Substitutions in a minibinder against V-ATPase subunit E

The starting design is a 63-residue minibinder that lays two helices against a mostly helical surface of V-ATPase subunit E from unclassified Candidatus Micrarchaeota. All structures and binding effects here are computed estimates that still need checking by experiment.

Target sequence: MLDKLKEEFKGELEVRRQKILEESRQRANQITVAKRSLIETERRQIEADVQKQLKQERGEAVSHARVEAKRRASTAKEDAVEEAMNLLWTKFTSLGSGDGKRYEKLLLALAELGLSEVGAGSVIYASEKDKKLLEKKYKGCVKAKPGITGGLIVESKDGKIHADYTLQGIFEENKDYLARRIHDKMFGG

Starting binder: SEKQKEIRKVFLPIVLRAAGGSSSSSSSDDDDDDEEEEEEALEAMNFIVDEVMFEVLAEILGL

The predicted pose of the binder on its target:
């Protein structure tokens, strides 16, 4: 009788113990599943954030490269125009060294232009070499002046009005215009 | 003009090369091509410079 009651009481305690353990396992499993779900959500958010940052960094790198390429292209154009301007200076200042008749026509045309601007009876200053060319038409009003390598200066008798048609003076007066014309022929359109 | 279009084709590669950044190691087999491009650029530059010089002198003289 007593041994049978102890066995039945131990059986009930074991059933209760197993029920508590099973409920605890189920609750632990629910917590584990919920934590795994939260971890997976957080992992996906981190991955999305990383992908967004990579896309932004790629876009910034491409934009920077594009700006730098445009800057380098602009600098290359400026350098090419500057080189052409140096060549143009050389050609301008050496016009008198080439075809003598072509230069003589230019020189006479500059004299006519300068005289029309300053006034008849003005003095023409030129190089010693060009004085000889000019005296074919303007005898008595041409003077040699040191420092003129080509072209001429026309000055009124009183010295108050002058026109600088030296080749150097023409180049310097028109430098920006010449550069724009060169740029347009090289790169414009 | 046809000549102006040809000249612009000569200078376009120079600008594009500068924009893309120069690499000396990439041109070791192409030295002859580089010299030919420089000669074409110099020829085109001489033509442009002569054309601009005489055009502007003519404008100054009213021709």
């Amino acid at each position: 009788m007593l041994d049978k009651l102890k066995e039945e009481f131990k059986g009930e305690l074991e059933v209760r113990r197993q029920k508590i353990l099973e409920e605890s396992r189920q609750r632990a499993n629910q917590i584990t599943v919920a934590k795994r779900s939260l971890i997976e959500t957080e992992r996906r958010q981190i991955e999305a954030d990383v992908q967004k940052q990579l896309k932004q960094e790629r876009g910034e790198a491409v934009s920077h490269a594009r700006v730098e390429a445009k800057r380098r292209a602009s600098t290359a154009k400026e350098d090419a125009v500057e080189e052409a301007m140096n060549l143009l200076w050389t050609k301008f200042t050496s016009l008198g060294s080439g075809d003598g008749k072509r230069y003589e026509k230019l020189l006479l045309a500059l004299a006519e232009l300068g005289l029309s601007e300053v006034g008849a009876g003005s003095v023409i200053y030129a190089s010693e070499k060009d004085k000889k060319l000019l005296e074919k038409k303007y005898k008595g009003c041409v003077k040699a002046k040191p420092g003129i390598t080509g072209g001429l200066i026309v000055e009124s008798k009183d010295g108050k009005i002058h026109a600088d048609y030296t080749l150097q003076g023409i180049f310097e007066e028109n430098k920006d215009y010449l550069a724009r014309r060169i740029h347009d022929k090289m790169f414009g359109g | 003009s046809e000549k102006q279009k040809e000249i612009r084709k000569v200078f376009l590669p120079i600008v594009l090369r500068a924009a893309g950044g120069s690499s000396s190691s990439s041109s070791s087999d192409d030295d002859d091509d580089d010299e030919e491009e420089e000669e074409e650029a110099l020829e085109a530059m001489n033509f442009i410079v002569d054309e601009v010089m005489f055009e502007v002198l003519a404008e100054i003289l009213g021709l």

On the binder's first helix, Phe11, Val15 and Ala19 cover a target patch that includes Ala69, Ala73, Met186 and Phe187. The second helix presents a hydrophobic stripe from Met45 to Leu61, flanked by acidic residues that pair with the target's Lys91, Arg181 and Lys185. Every residue I mention with a number above 63 belongs to the target.

If the binder undergoes G20R, M45S, N46A and I48V, its complex is predicted to form about as readily, so the starting design stays. Ser45 gives up methionine's packing against target Glu83, Ala84 and Leu87, Ala46 loses a hydrogen bond to Lys91, and Val48 keeps Ile182 and Lys185 but drops Met186. Arg20 only grazes Arg72. New packing by binder Val52 and Ile60 may offset the losses.

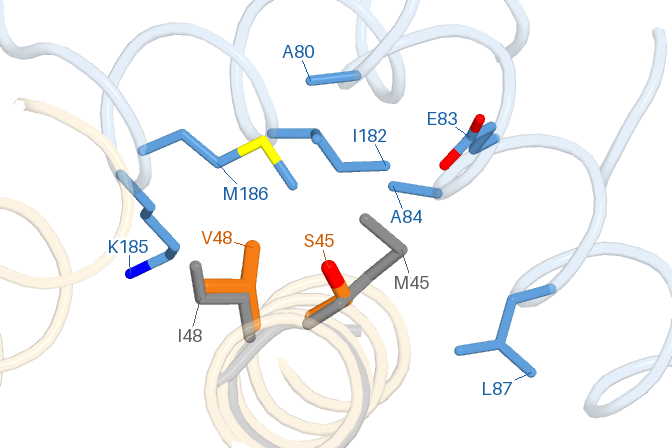
M45S and I48V near target Ala84, Leu87, Ile182 and Met186, with old side chains gray, new ones orange and target residues blue. Each close-up shows one of several predicted models, with close polar atoms joined by dashes; only those that persist from model to model count as bonds in the text.

The predicted effect of Q4R, A19H, D50E and L57F on binding is neutral, and none is kept. Phe57 adds target Leu95 and Leu167 to leucine's contacts, His19 and Glu50 retain their predecessors' partners, and Arg4 finds no lasting one. Meanwhile, binder Glu59 loses its salt bridge to Arg181, so gains and losses may cancel.

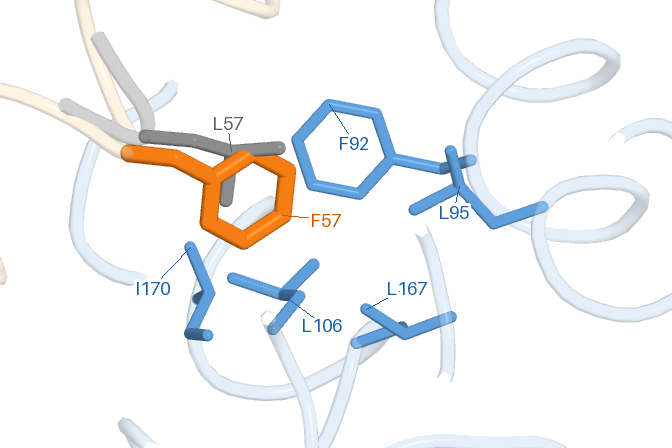
L57F among target Phe92, Leu95, Leu106, Leu167 and Ile170.

For the mutant with P13A, I48V, M53Y and F54W, predicted binding improves, making it the best design so far. Where Phe54 met only target Arg102, the larger tryptophan also reaches Tyr103 and Leu106. Tyr53 keeps methionine's contacts with Leu88, Lys91 and Phe92 but not Leu95, Val48 again drops Met186, and position 13 is off the interface. The broader aromatic surface at 54 is a plausible cause, but the four substitutions arrive together and all carry forward.

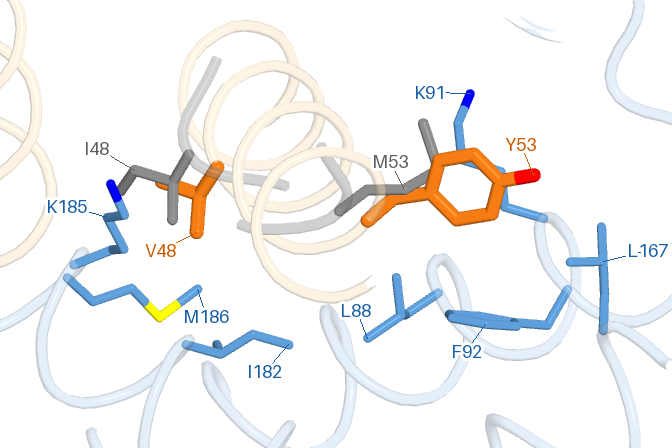
M53Y and I48V with target Leu88, Lys91, Phe92, Ile182 and Lys185.

The V49I mutant's modelled grip is far looser than that of the best design so far, so valine stays. Val49 sits against Ala84, Leu87 and Leu88 on a target helix. With isoleucine, the binder cannot be placed reliably, leaving no new contacts to inspect. My inference is that this spot has no room for an extra carbon.

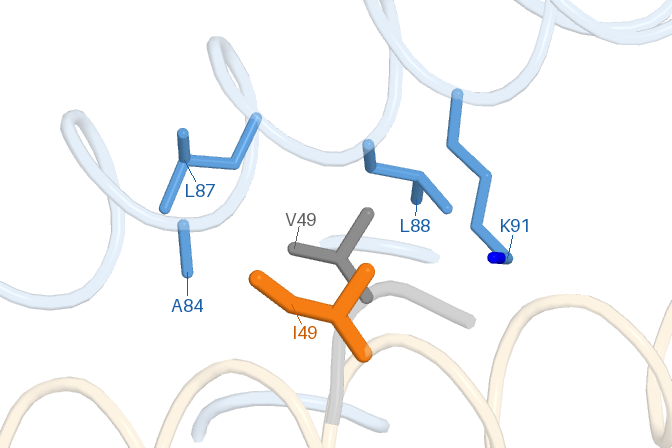
V49I beside target Ala84, Leu87, Leu88 and Lys91.

With F11L, A19D, V56I and L57Y, the computed complex seems much more loosely bound, and the set is dropped. Leu11 loses target Phe187, and Asp19 brings a charge to the small, nonpolar Ala73, although it hydrogen bonds to the backbone there. Ile56 trades Tyr177 for Phe92. Tyr57 leaves Leu167 and Ile170 and bonds to the backbone of Arg102, perhaps because its hydroxyl suits the hydrophobic site poorly. Any of these could contribute.

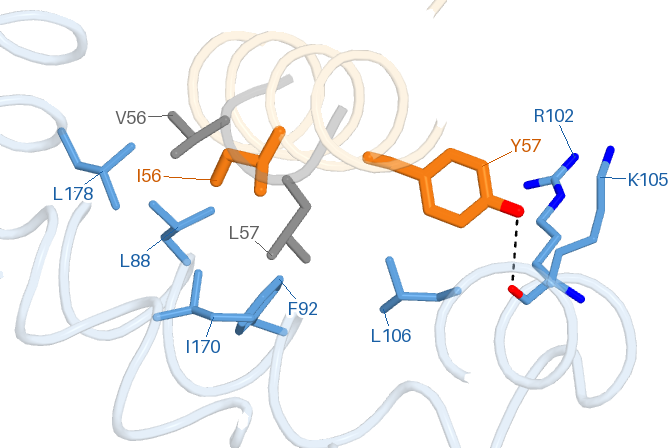
L57Y and V56I with target Phe92, Arg102, Leu106, Ile170 and Leu178.

If the binder undergoes V56G, the complex is expected to form more readily, and this becomes the best design so far. That is surprising, since glycine usually destabilizes helices and here hardly reaches target Tyr177 and Leu178, which valine covered. However, binder Leu57 gains Phe92 while losing Leu106, Ile60 gains Asn174, and Glu59 switches from hydrogen bonding with Tyr177 to resting against it. Removing valine may let this stretch of helix settle better.

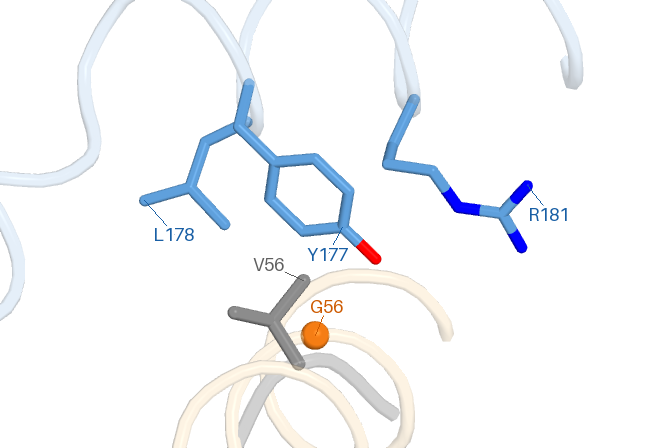
V56G opposite target Tyr177, Leu178 and Arg181.

The computed effect of W54E on binding is detrimental, so tryptophan remains. Glutamate makes a salt bridge with target Arg102 but gives up the ring's packing against that residue, Tyr103 and Leu106. A charge pair apparently cannot replace broad nonpolar contact here.

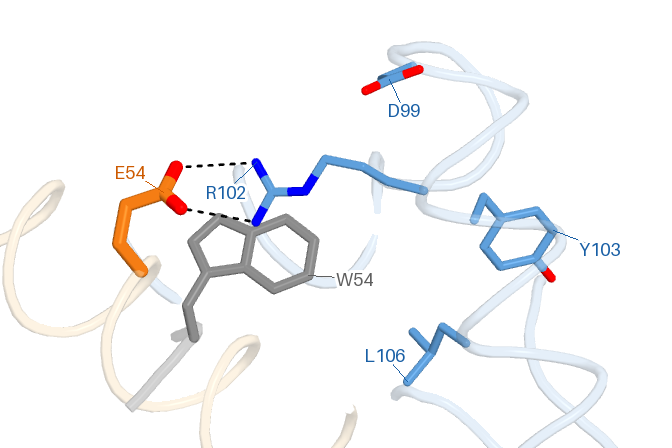
W54E near target Asp99, Arg102, Tyr103 and Leu106.

For the G56L mutant, predicted binding persists about unchanged, and Gly56 is retained. Leucine reaches target Phe92 and Leu178, while binder Leu57 loses Leu167 and Ile170. Small size therefore cannot be the whole story at 56. Valine's drawback may instead be its branching next to the backbone, which neither glycine nor leucine has.

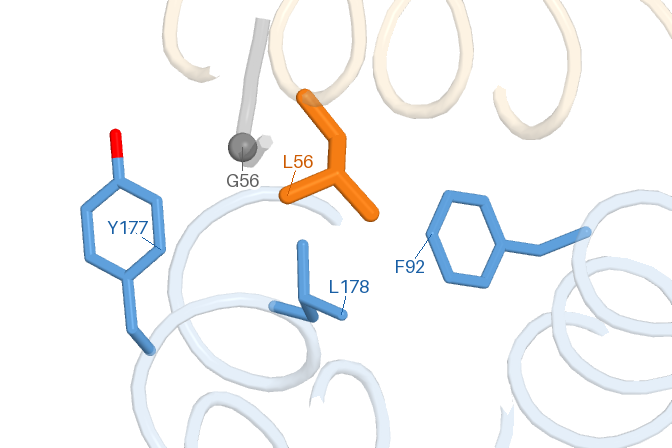
G56L with target Phe92, Tyr177 and Leu178.

The mutant carrying I7F, A19R, E59D and L61I has a looser predicted grip and is set aside. Ile61 holds target Leu110 and Leu113 but loses Tyr165, and the shorter Asp59 hydrogen bonds to Tyr177 instead of lying against it. Arg19 keeps alanine's partners, and Phe7 makes no stable contact. Binder Gln4 also lets go of Lys185, so the cost may be spread over several sites.

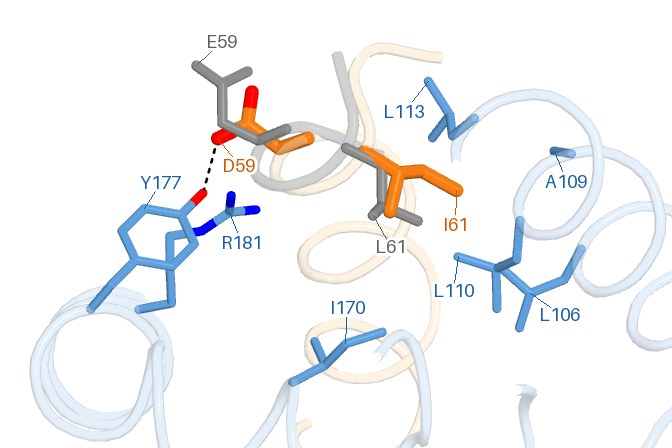
L61I and E59D with target Leu110, Leu113, Tyr177 and Arg181.

With Q4W, A18I, L57I and L61T, the modelled complex seems far more loosely bound, so nothing carries forward. Ile57 exchanges target Leu167 and Ile170 for Leu106, Thr61 loses Tyr165, and Trp4 lacks glutamine's hydrogen bond to the Lys185 backbone. Ile18 does gain packing against Ala76. Leucine's shape may fit better at 57 and 61, though neither substitution is tested alone.

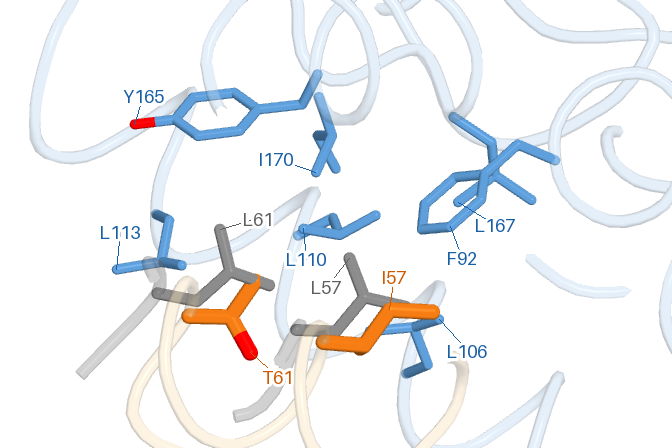
L61T and L57I among target Phe92, Leu110, Leu113, Tyr165, Leu167 and Ile170.

If the binder undergoes M45T, the complex is predicted to form much less readily, and methionine stays. Met45 spans target Glu83, Ala84, Leu87 and Met186, whereas threonine reaches only Ala84. Lost packing is an incomplete explanation, because serine was tolerated earlier alongside other substitutions. Threonine's branching may sit badly in this helix, or the present design may depend more on Met45.

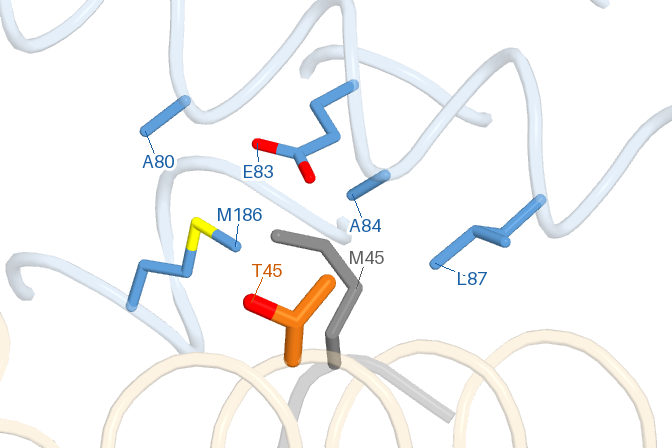
M45T beside target Glu83, Ala84, Leu87 and Met186.

The effect of V15F, G21N, N46D and D50T on predicted binding is strongly detrimental, and they are discarded. Phe15 still meets target Ala73 and Lys77 but loses Phe187, possibly because the ring is too bulky for valine's place. Thr50 replaces the salt bridge to Lys91 with a hydrogen bond. Positions 21 and 46 are marginal before and after, making 15 and 50 the likelier causes.

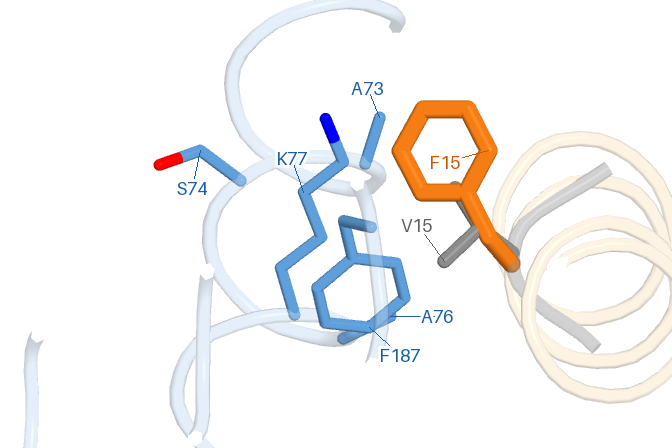
V15F near target Ala73, Lys77 and Phe187.

For the E39A mutant, binding is expected to stay about the same, and the substitution is not kept. Neither side chain has a lasting contact with the target, which fits the result.

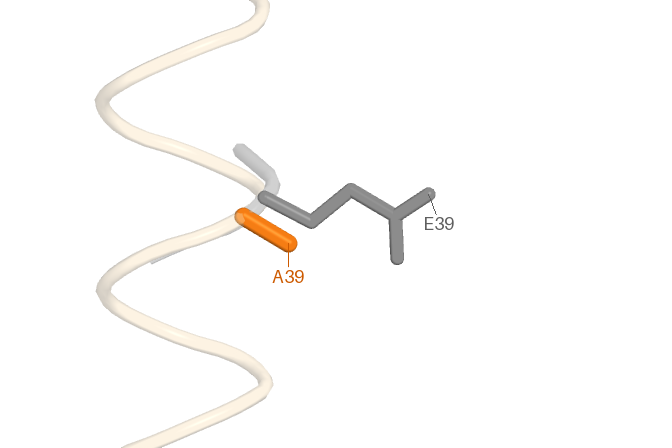
E39A, with no target residue near enough to draw.

The D34N mutant's computed grip is hardly tighter or looser than before, so Asp34 remains. This part of the second helix is also off the interface, where removing a charge seems to matter little.

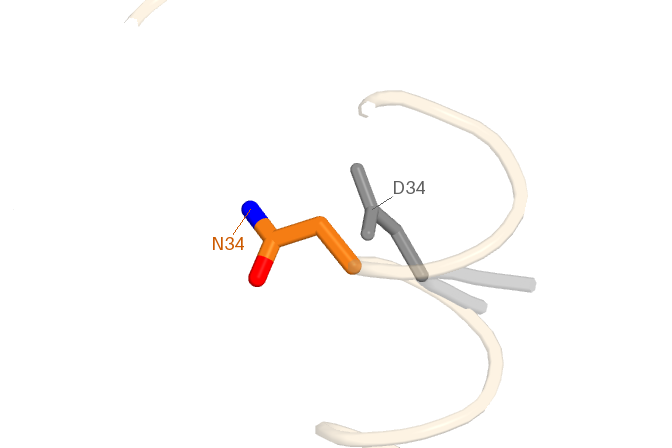
D34N, with no target residue within drawing range.

With I7V, D50S, E51Q and V52I, the predicted complex seems more loosely bound, and the best design so far stands. Ser50 and Gln51 forfeit the salt bridges to target Lys91 and Lys185, while position 7 stays peripheral. Ile52 adds Leu88 and Lys185, and binder Glu59 picks up a salt bridge to Arg181, but these gains apparently fall short. I suspect the two missing charges.

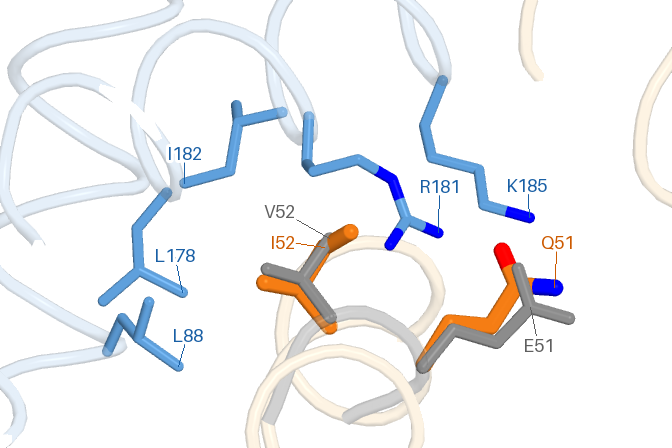
V52I and E51Q with target Leu88, Arg181, Ile182 and Lys185.

If the binder undergoes D32E, M45S, Y53F and E59S, the complex is expected to form far less readily, and the set is rejected. No dependable arrangement emerges, so new contacts cannot explain the result. The substitutions shorten Met45, remove the hydroxyl from Tyr53 near target Lys91 and Phe92, and trim Glu59, which lay against Tyr177. Asp32 had no steady partner.

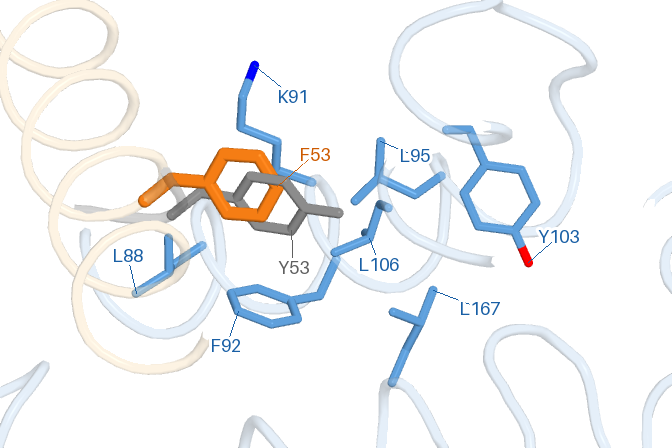
Y53F among target Leu88, Lys91, Phe92 and Leu95.

The best design overall carries P13A, I48V, M53Y, F54W and V56G. It is predicted to bind better than the start, and its interface is modelled with confidence.

Final binder: SEKQKEIRKVFLAIVLRAAGGSSSSSSSDDDDDDEEEEEEALEAMNFVVDEVYWEGLAEILGL

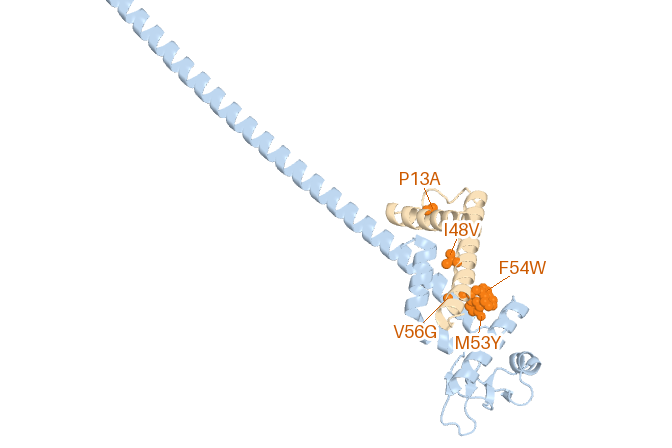
The whole final complex, with the target pale blue, the binder pale orange and side chains that differ from the start as orange spheres.

Against this target, the predictions favor a closely fitted hydrophobic stripe on the binder's second helix: long, flexible Met45, compact Val49, aromatic Tyr53 and Trp54, and leucines at 57 and 61. Phe11 and Val15 on the first helix cover the target's Phe187, while acidic residues at 50, 51 and 55 complement its Lys91, Lys185 and Arg181. The evidence is firmest for positions 45, 49, 54 and 56, which were each changed alone.

At 56, the predictions favor glycine or leucine over valine. They argue against threonine at 45, isoleucine at 49 and glutamate at 54. More tentatively, they argue against a bulky ring at 15, polar side chains at 57 and 61, and neutralizing 50 and 51.